# Substitutions in a minibinder against a ThuA-like protein

The target is a bacterial ThuA-like domain-containing protein.

Target sequence: MHLLRLLLGGLLAWSACSLAGKDPAEKPAAFQVLVFSRTEGYRHASIPDGIAALRALGAEHGFSVIATEDPDYFHPDSLARFAVVVFLNTTGDVLDSLQQVAFQAYIQQGGGFVGIHAASDTEYDWPWYGKLVGAYFKNHPRIQEAVVRVVDPGHPSTQALPASWRRTDEWYNFRENPRLSGVQVLAVVDESTYEGGQMGEDHPISWYHTYAGGRAWYTAMGHTKESYAEPLFRQHLLGGILWAAGRAR

Starting binder sequence: RSRREEEDREENDRYGQRVLDRLAREKNGRITLDDLQDALTSNGFDVYDPDTYDFLADYAERHGVAFIDRR

The predicted pose of the binder on its target:
Amino acid sequence: MHLLRLLLGGLLAWSACSLAGKDPAEKPAAFQVLVFSRTEGYRHASIPDGIAALRALGAEHGFSVIATEDPDYFHPDSLARFAVVVFLNTTGDVLDSLQQVAFQAYIQQGGGFVGIHAASDTEYDWPWYGKLVGAYFKNHPRIQEAVVRVVDPGHPSTQALPASWRRTDEWYNFRENPRLSGVQVLAVVDESTYEGGQMGEDHPISWYHTYAGGRAWYTAMGHTKESYAEPLFRQHLLGGILWAAGRAR
Amino acid sequence: RSRREEEDREENDRYGQRVLDRLAREKNGRITLDDLQDALTSNGFDVYDPDTYDFLADYAERHGVAFIDRR
């Protein structure tokens, strides 16, 4: 998966060397990302902002984005094209049983998963997905400012973040603490800095694990349109995608 | 409000109606305002957002449920 990037130092002929003055969209992509944003529950107004942010990241960092709400992409031939599938603010039961089988096989074959915000409010009747995403959404208080505490600063998705990161978002409570699923926690939200947290002294909001053969990364942040314009949140998403694709450690 | 924002709002109004209709069936038509607010926040709505608050207030009025002012 990193072989093309590993060969750049020893081999010439990556077309990226011809990038002087060219539109970034004309660069060859190193890998492809499917951004899936179907909603059967609450529809987040920030979905277009998230797609635009992910396209901009891809143009800058060497991946292409196919953005869709069509679950027919969840077919073996279609999924095989993508290094990562992103569930961007999906809600509810978005895949039928055959599409679920196709996605499970994709992950089992080493495919990457990225879940953003309402990806934890998705597929409640499919426990395999619950383990993949790490926790299910329970409820949330009003949108408000809080302090995010980075607990693993060495991960690609957190290495550019301040140790204490003050920002405004919709802070999810989860049905169970994701640590019970054995995830590696990246960041927590400090419940003393806002109202309506229900997770107590340990409130994870971003994490990762390897599950069923694939890399799975999740962030609970990303409710608001403004989130996707924040440079730090964009760096967080970039690191998650690159890690899930096996392109960063 | 843009066309996309109005479409998203209309979609969420329809979804909110389905959430509350399910709640009413589960409660045999005997729902409290706390039941309404709990159901909405458990389904991704922010009950303090003006659009959601107006939707909830209108629903509660049509069904004779006393509205709790949290603003």
């Amino acid at each position: 998966m990193h072989l093309l990037r590993l060969l750049l130092g020893g081999l010439l002929a990556w077309s990226a060397c011809s990038l002087a003055g060219k539109d970034p969209a004309e660069k060859p992509a190193a890998f492809q990302v499917l951004v899936f944003s179907r909603t059967e529950g609450y529809r987040h107004a920030s979905i277009p902002d998230g797609i635009a942010a992910l396209r901009a990241l891809g143009a800058e960092h060497g991946f292409s984005v196919i953005a869709t709400e069509d679950p027919d992409y969840f077919h073996p031939d279609s999924l095989a094209r993508f290094a990562v599938v992103v569930f961007l603010n999906t809600t509810g039961d978005v895949l039928d049983s055959l599409q679920q089988v196709a996605f499970q096989a994709y992950i089992q074959q080493g495919g990457g998963f990225v879940g953003i915000h309402a990806a934890s409010d998705t597929e409640y009747d499919w426990p395999w997905y619950g383990k993949l995403v790490g926790a299910y959404f329970k409820n949330h208080p009003r949108i408000q400012e809080a302090v995010v505490r980075v607990v693993d600063p060495g991960h690609p998705s957190t290495q550019a973040l301040p140790a204490s990161w003050r920002r405004t978002d919709e802070w999810y409570n989860f049905r169970e603490n994701p640590r019970l699923s054995g995830v590696q926690v990246l960041a927590v939200v400090d419940e003393s800095t806002y109202e309506g947290g229900q997770m107590g002294e340990d409130h994870p909001i971003s994490w990762y694990h390897t599950y069923a053969g694939g890399r799975a990364w999740y962030t609970a942040m990303g409710h608001t349109k403004e989130s996707y314009a924040e440079p730090l949140f964009r760096q967080h998403l970039l690191g998650g995608i690159l890690w899930a694709a096996g392109r960063a450690r | 409000r843009s066309r996309r924002e109005e479409e998203d709002r209309e979609e969420n109004d329809r979804y909110g109606q389905r959430v509350l209709d399910r709640l009413a069936r589960e409660k045999n038509g005997r729902i409290t305002l706390d039941d309404l607010q709990d159901a909405l926040t458990s389904n991704g709505f922010d009950v303090y957002d003006p659009d959601t608050y107006d939707f909830l207030a209108d629903y509660a009025e049509r069904h004779g449920v006393a509205f709790i002012d949290r603003r």

All structures and binding outcomes here are computed predictions, not measurements.

## Step 1

What does Glu11Tyr/Asn12Asp/Phe45Ile do to the starting binder, the initial template?

Prediction: It scores far below the template. In the binder's first helix, Glu11 originally hydrogen-bonds to target Thr39 and Asn12 to the backbone of target Arg43, while loop residue Phe45 rests against target Tyr42. The variant cannot be placed reliably, and no single substitution can be blamed.

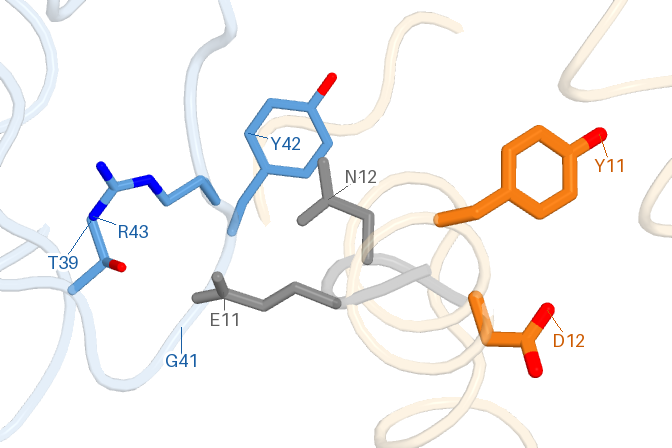
Asn12Asp and Glu11Tyr overlaid on the template's pose, with old side chains gray, new ones orange, and target Thr39, Gly41, Tyr42 and Arg43 blue. Each close-up shows one of several predicted models, with close polar atoms joined by dashes; a bond that most other predictions lack is treated as absent in the text.

## Step 2

How does Glu5Phe, in the first helix, fare?

Prediction: It is expected to reduce affinity. Glu5 forms a salt bridge with target Lys225, whereas the uncharged phenylalanine finds no lasting partner.

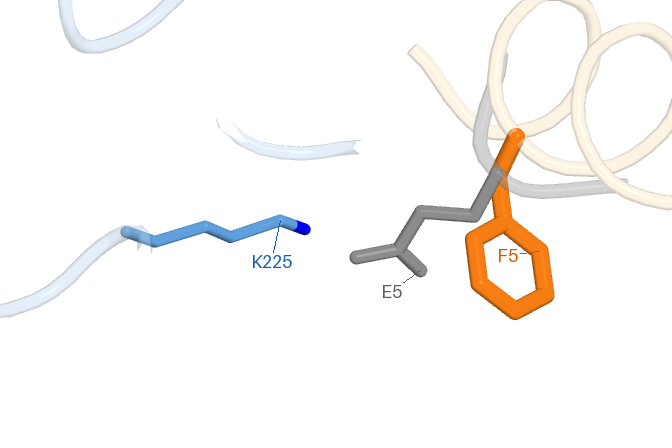
Glu5Phe with target Lys225.

## Step 3

What follows from Asn43Leu in the binder's second helix?

Prediction: The calculation strongly disfavors it. Asn43 only grazes target Tyr42 and Phe137, yet leucine leaves the binding mode uncertain. Such faint contacts do not explain the loss.

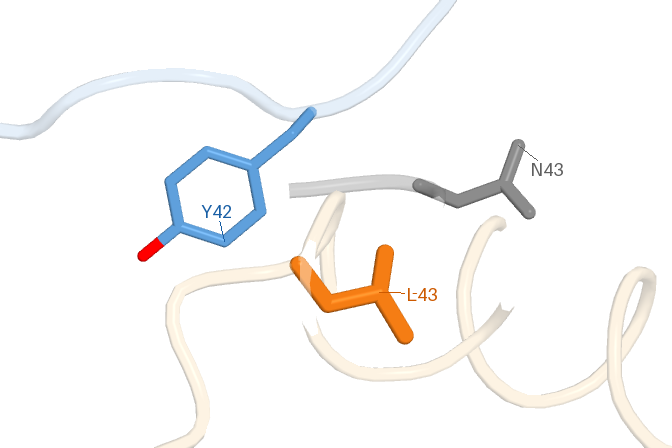
Asn43Leu overlaid on the template's pose, with target Tyr42.

## Step 4

What is the effect of Glu5Asp/Tyr15Phe/Phe45Leu?

Prediction: By the model, binding is much less likely. Tyr15, in the first helix, lies against target Gly41 and Tyr42 in the template. Removing its hydroxyl while shrinking binder residues 5 and 45 yields no dependable complex, although each change is chemically modest.

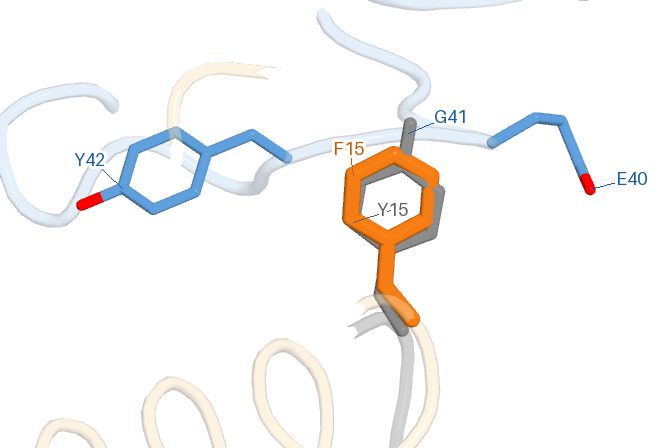
Tyr15Phe with target Glu40, Gly41 and Tyr42.

## Step 5

How does Glu5Leu/Phe45Leu compare with the template?

Prediction: It scores far below, with no clear placement. The binder gives up both the acid facing target Lys225 and a ring against target Tyr42; either loss may contribute.

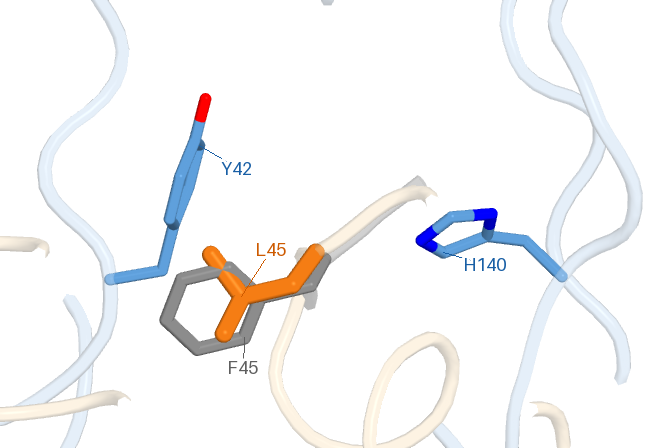
Phe45Leu with target Tyr42 and His140.

## Step 6

What happens with Tyr15Lys/Ser42Ala?

Prediction: The pair is expected to reduce affinity sharply, and docking becomes uncertain. Binder Ser42, in the second helix, merely brushes target Phe137, Lys138 and Asn139. Losing the Tyr15 ring seems the likelier cause, though the two are not separated here.

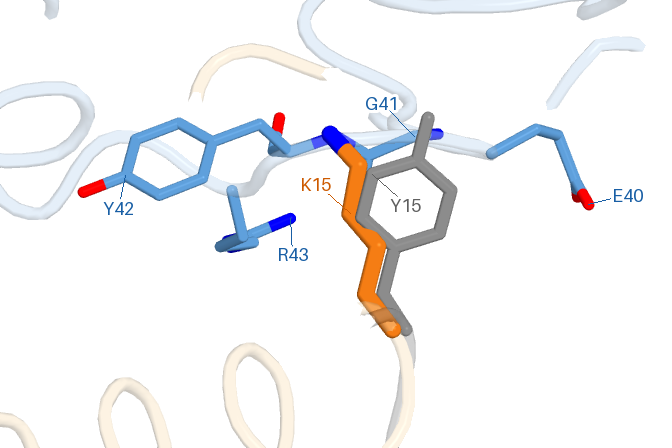
Tyr15Lys overlaid on the template's pose, with target Glu40, Gly41, Tyr42 and Arg43.

## Step 7

What does the calculation make of Glu5Arg/Phe45Tyr?

Prediction: It is disfavored. Tyr45 preserves the contact with target Tyr42, but Arg5 puts a positive charge beside target Lys225, probably turning attraction into repulsion.

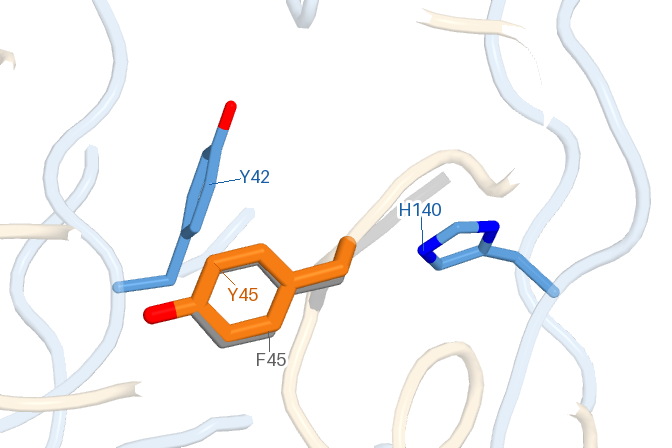
Phe45Tyr with target Tyr42 and His140.

## Step 8

How does Asp8Tyr/Glu11Pro, in the first helix, fare?

Prediction: The model finds it far less likely to bind and gives no trustworthy arrangement. Tyrosine cannot reproduce the salt bridge from Asp8 to target Arg43. Proline removes the side chain bonded to target Thr39 and may also distort the helix.

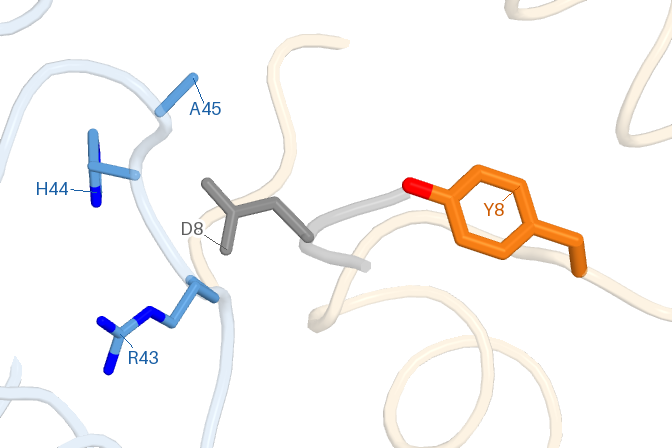
Asp8Tyr overlaid on the template's pose, with target Arg43, His44 and Ala45.

## Step 9

What does Asn43Met do?

Prediction: It scores far below the template, without a settled binding mode. Like leucine, methionine replaces a small polar amide with a hydrophobic group. Asn43 may support the binder's own shape, since its target contacts are minimal.

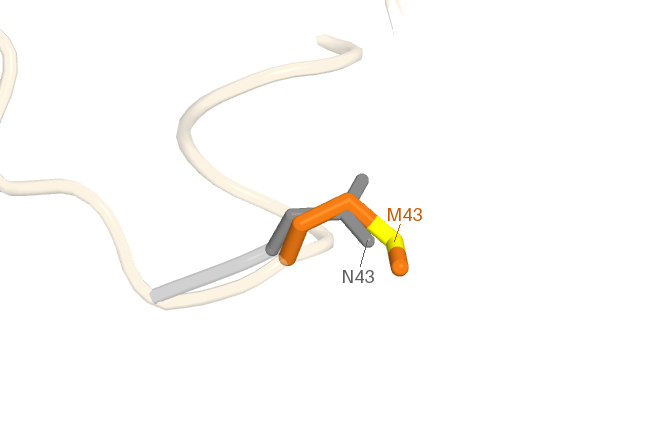
Asn43Met, with no target residue near enough to show.

## Step 10

What is expected of Tyr15Asn?

Prediction: It is expected to reduce affinity greatly. No reliable complex emerges, plausibly because a short amide cannot cover target Gly41 and Tyr42 as the ring does.

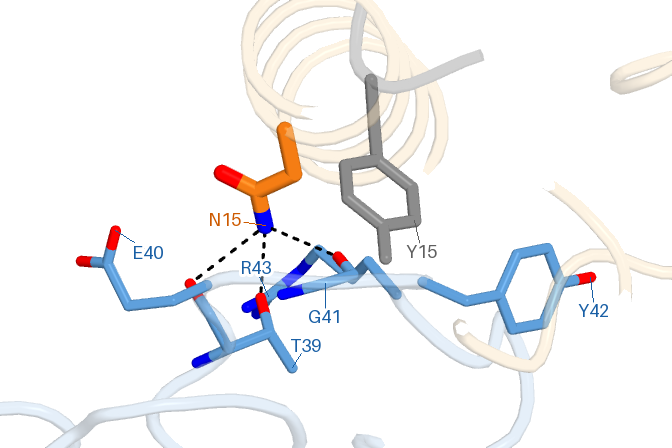
Tyr15Asn with target Thr39 through Arg43.

## Step 11

How does Glu11His compare with the template?

Prediction: It scores far above and becomes the new template. Glu11 hydrogen-bonds to target Thr39 and leans on Arg43; histidine lies against both and hydrogen-bonds to the backbone of target Gly41. A compact polar ring appears to suit this loop, offering both a flat surface and a bonding group.

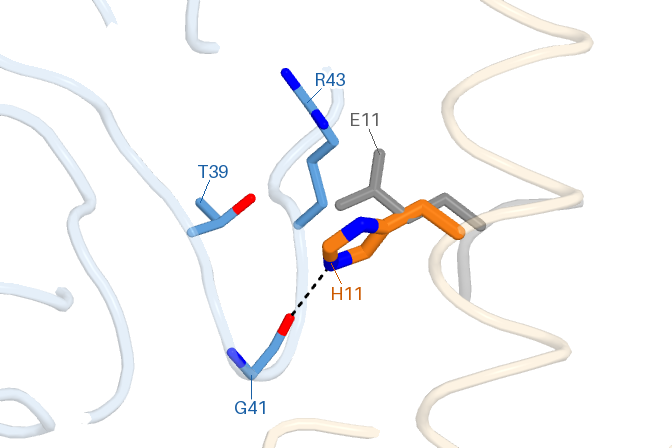
Glu11His with target Thr39, Gly41 and Arg43.

## Step 12

What follows from Tyr15His?

Prediction: It scores about level with the template, which keeps Tyr15. Histidine still covers target Gly41 and Tyr42, suggesting that another ring can serve here. Its added hydrogen bond to the Tyr42 backbone brings no evident net gain.

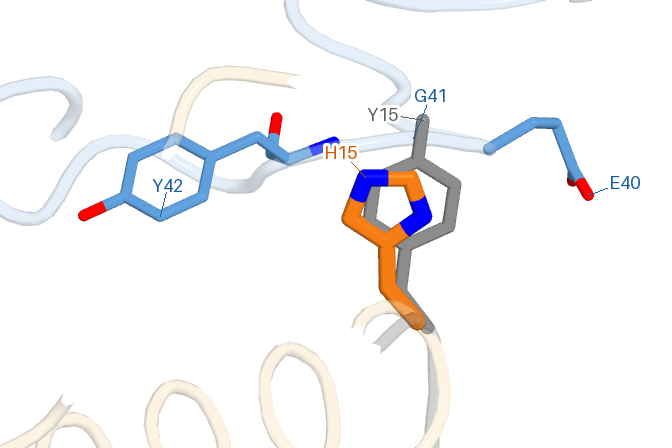
Tyr15His with target Glu40, Gly41 and Tyr42.

## Step 13

What is the effect of Arg4Ala/Tyr48Asp?

Prediction: The pair is expected to enhance affinity and is carried forward. In the first helix, Arg4 touches target Pro48 and forms a salt bridge with Glu69, but sits near the target's positive Arg43. Alanine drops all of these interactions.

In the binder's loop, Asp48 replaces tyrosine's packing against target Arg142 with a salt bridge. Second-helix Thr41 also comes to rest on target His140. Better charge matching may explain the gain, but neither substitution is tested alone.

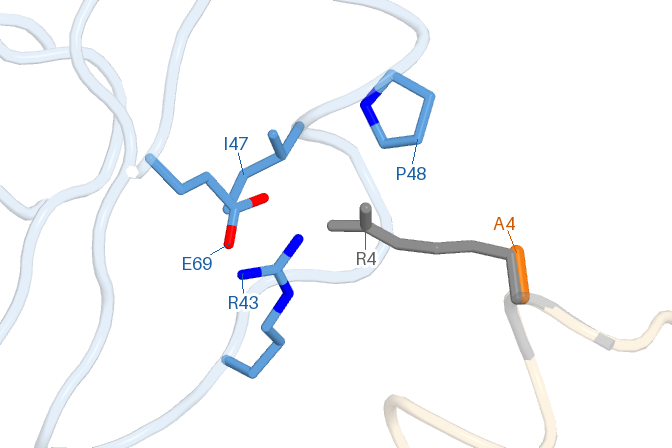
Arg4Ala with target Arg43, Ile47, Pro48 and Glu69.

## Step 14

What happens with Asn43Arg?

Prediction: The calculation disfavors it. Where asparagine skims the target, arginine approaches the similarly charged target Arg175. Binder Asp46 gains contact with target Ile143 but also nears the acidic Glu170. Repulsion may contribute, though the losses with leucine and methionine suggest that asparagine itself matters.

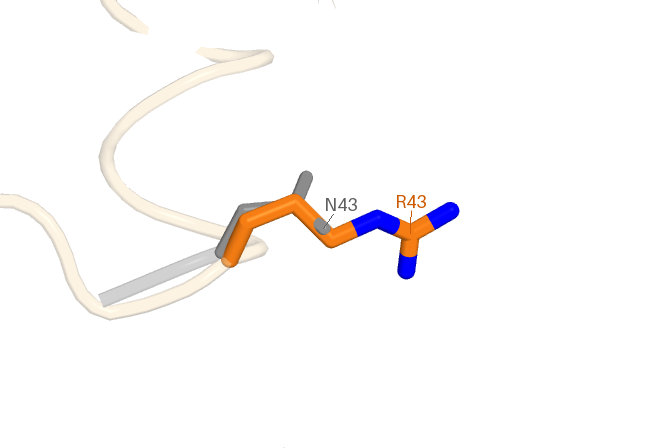
Asn43Arg, with no target residue within drawing range.

## Step 15

How does Gly44His, in the binder's loop, fare?

Prediction: It is much less likely to bind, by the model. Glycine lightly touches target Tyr42, Phe137 and His140. Histidine presses against target Tyr42, His44, Asp121, Phe137 and Tyr172 and hydrogen-bonds to Asp121. These added contacts do not explain the decline; perhaps the loop needs glycine's small size or backbone freedom.

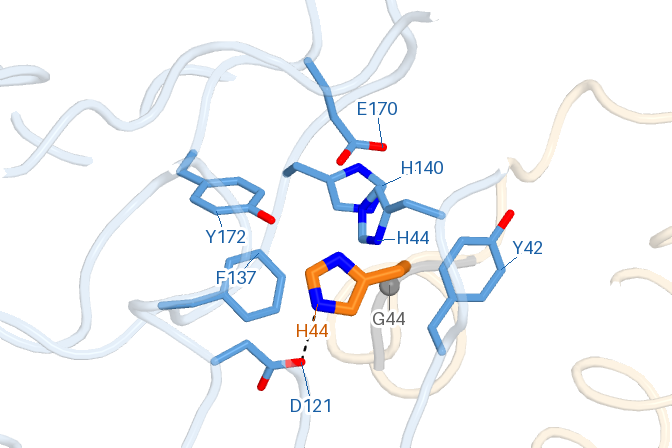
Gly44His with target Tyr42, His44, Asp121, Phe137, His140, Glu170 and Tyr172.

## Step 16

What does Asn12Asp do by itself?

Prediction: It scores far below the template, and its placement is unresolved. Asn12 nestles against target Tyr42 and Arg43 and bonds to the latter's backbone. Aspartate has nearly the same shape but is charged and lacks a side-chain hydrogen-bond donor, so the neutral amide seems important.

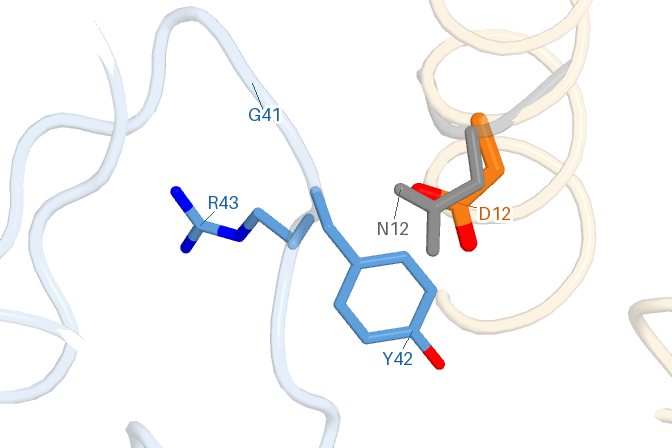
Asn12Asp overlaid on the template's pose, with target Gly41, Tyr42 and Arg43.

## Step 17

What is expected of Glu5Asp/Tyr15Leu/Asp48Asn?

Prediction: The combination is expected to reduce affinity. Asp5 retains the salt bridge to target Lys225, and Leu15 still meets target Gly41 and Tyr42. Asn48 touches target Arg142 but cannot pair with its charge. Binder Arg18 also loses a hydrogen bond to the backbone of target Glu40, and binder Thr41 leaves target His140. The missing salt bridge is one plausible cause among several.

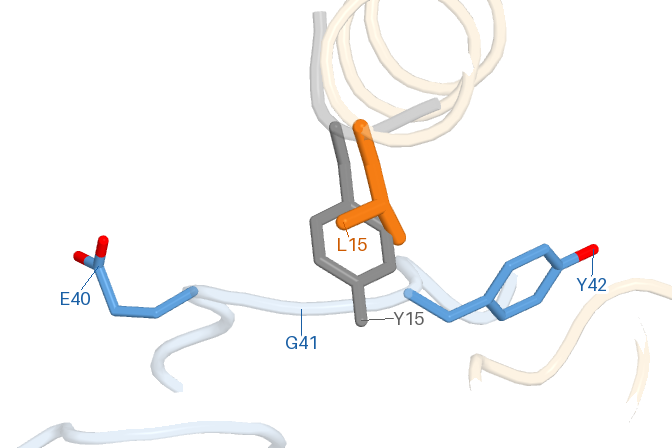
Tyr15Leu with target Glu40, Gly41 and Tyr42.

## Step 18

What does the calculation make of Ala4Arg/Val47Leu/Ala66Pro?

Prediction: It is favored and becomes the template. In the loop, Leu47 reaches target Arg142, whereas the shorter valine has no consistent partner. Arg4 again lies near target Arg43, and loop position 66 makes no lasting target contact before or after.

Binder Asp46 gains a hydrogen bond to target His223 while nearing Glu170. Binder His11 shifts its packing from target Thr39 to Glu40, and binder Glu5 loses its bridge to target Lys225. The new loop contacts may outweigh the costs, but no substitution can be credited individually.

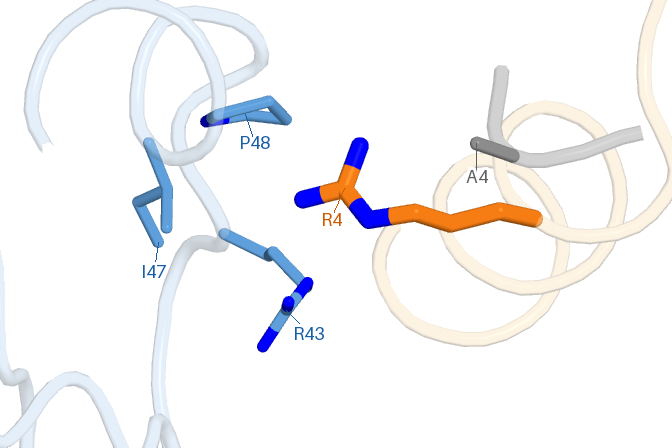
Ala4Arg with target Arg43, Ile47 and Pro48.

## What this target wants

The best design comes from step 18. It carries Glu11His/Val47Leu/Tyr48Asp/Ala66Pro, scores far above the starting binder, and has a confidently predicted interface.

Final binder sequence: RSRREEEDREHNDRYGQRVLDRLAREKNGRITLDDLQDALTSNGFDLDDPDTYDFLADYAERHGVPFIDRR

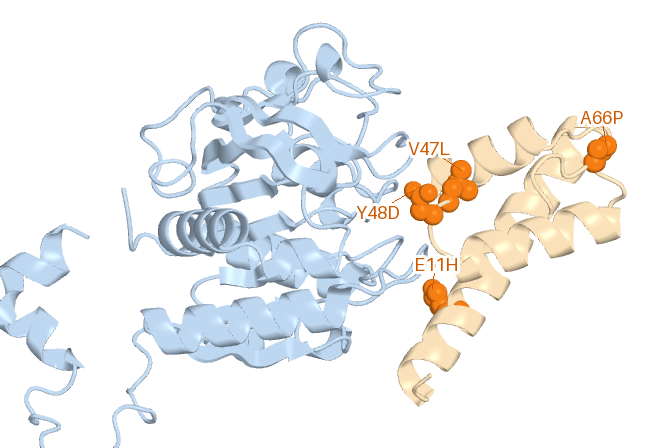
The final complex, with the target pale blue, the binder pale orange, and side chains that differ from the start as orange spheres.

Against the target loop from Thr39 to Arg43, the predictions favor a binder helix with histidine at 11, the clearest single gain, and asparagine at 12, both bonding to target backbone. They also favor a tyrosine or histidine ring at 15. Binder Asp8 pairs with target Arg43 and binder Phe45 rests on target Tyr42, though neither is varied alone.

Near target Arg142, the favored binder loop offers leucine at 47 and an acid at 48, each introduced alongside other substitutions. Binder Thr41 and Asp46 add contacts with target His140 and His223, respectively.

The predictions disfavor aspartate at binder position 12, asparagine at 15, histidine in place of Gly44, and longer hydrophobic or positive side chains in place of Asn43. Glutamate remains the safer choice at 5, although the best design does without its salt bridge.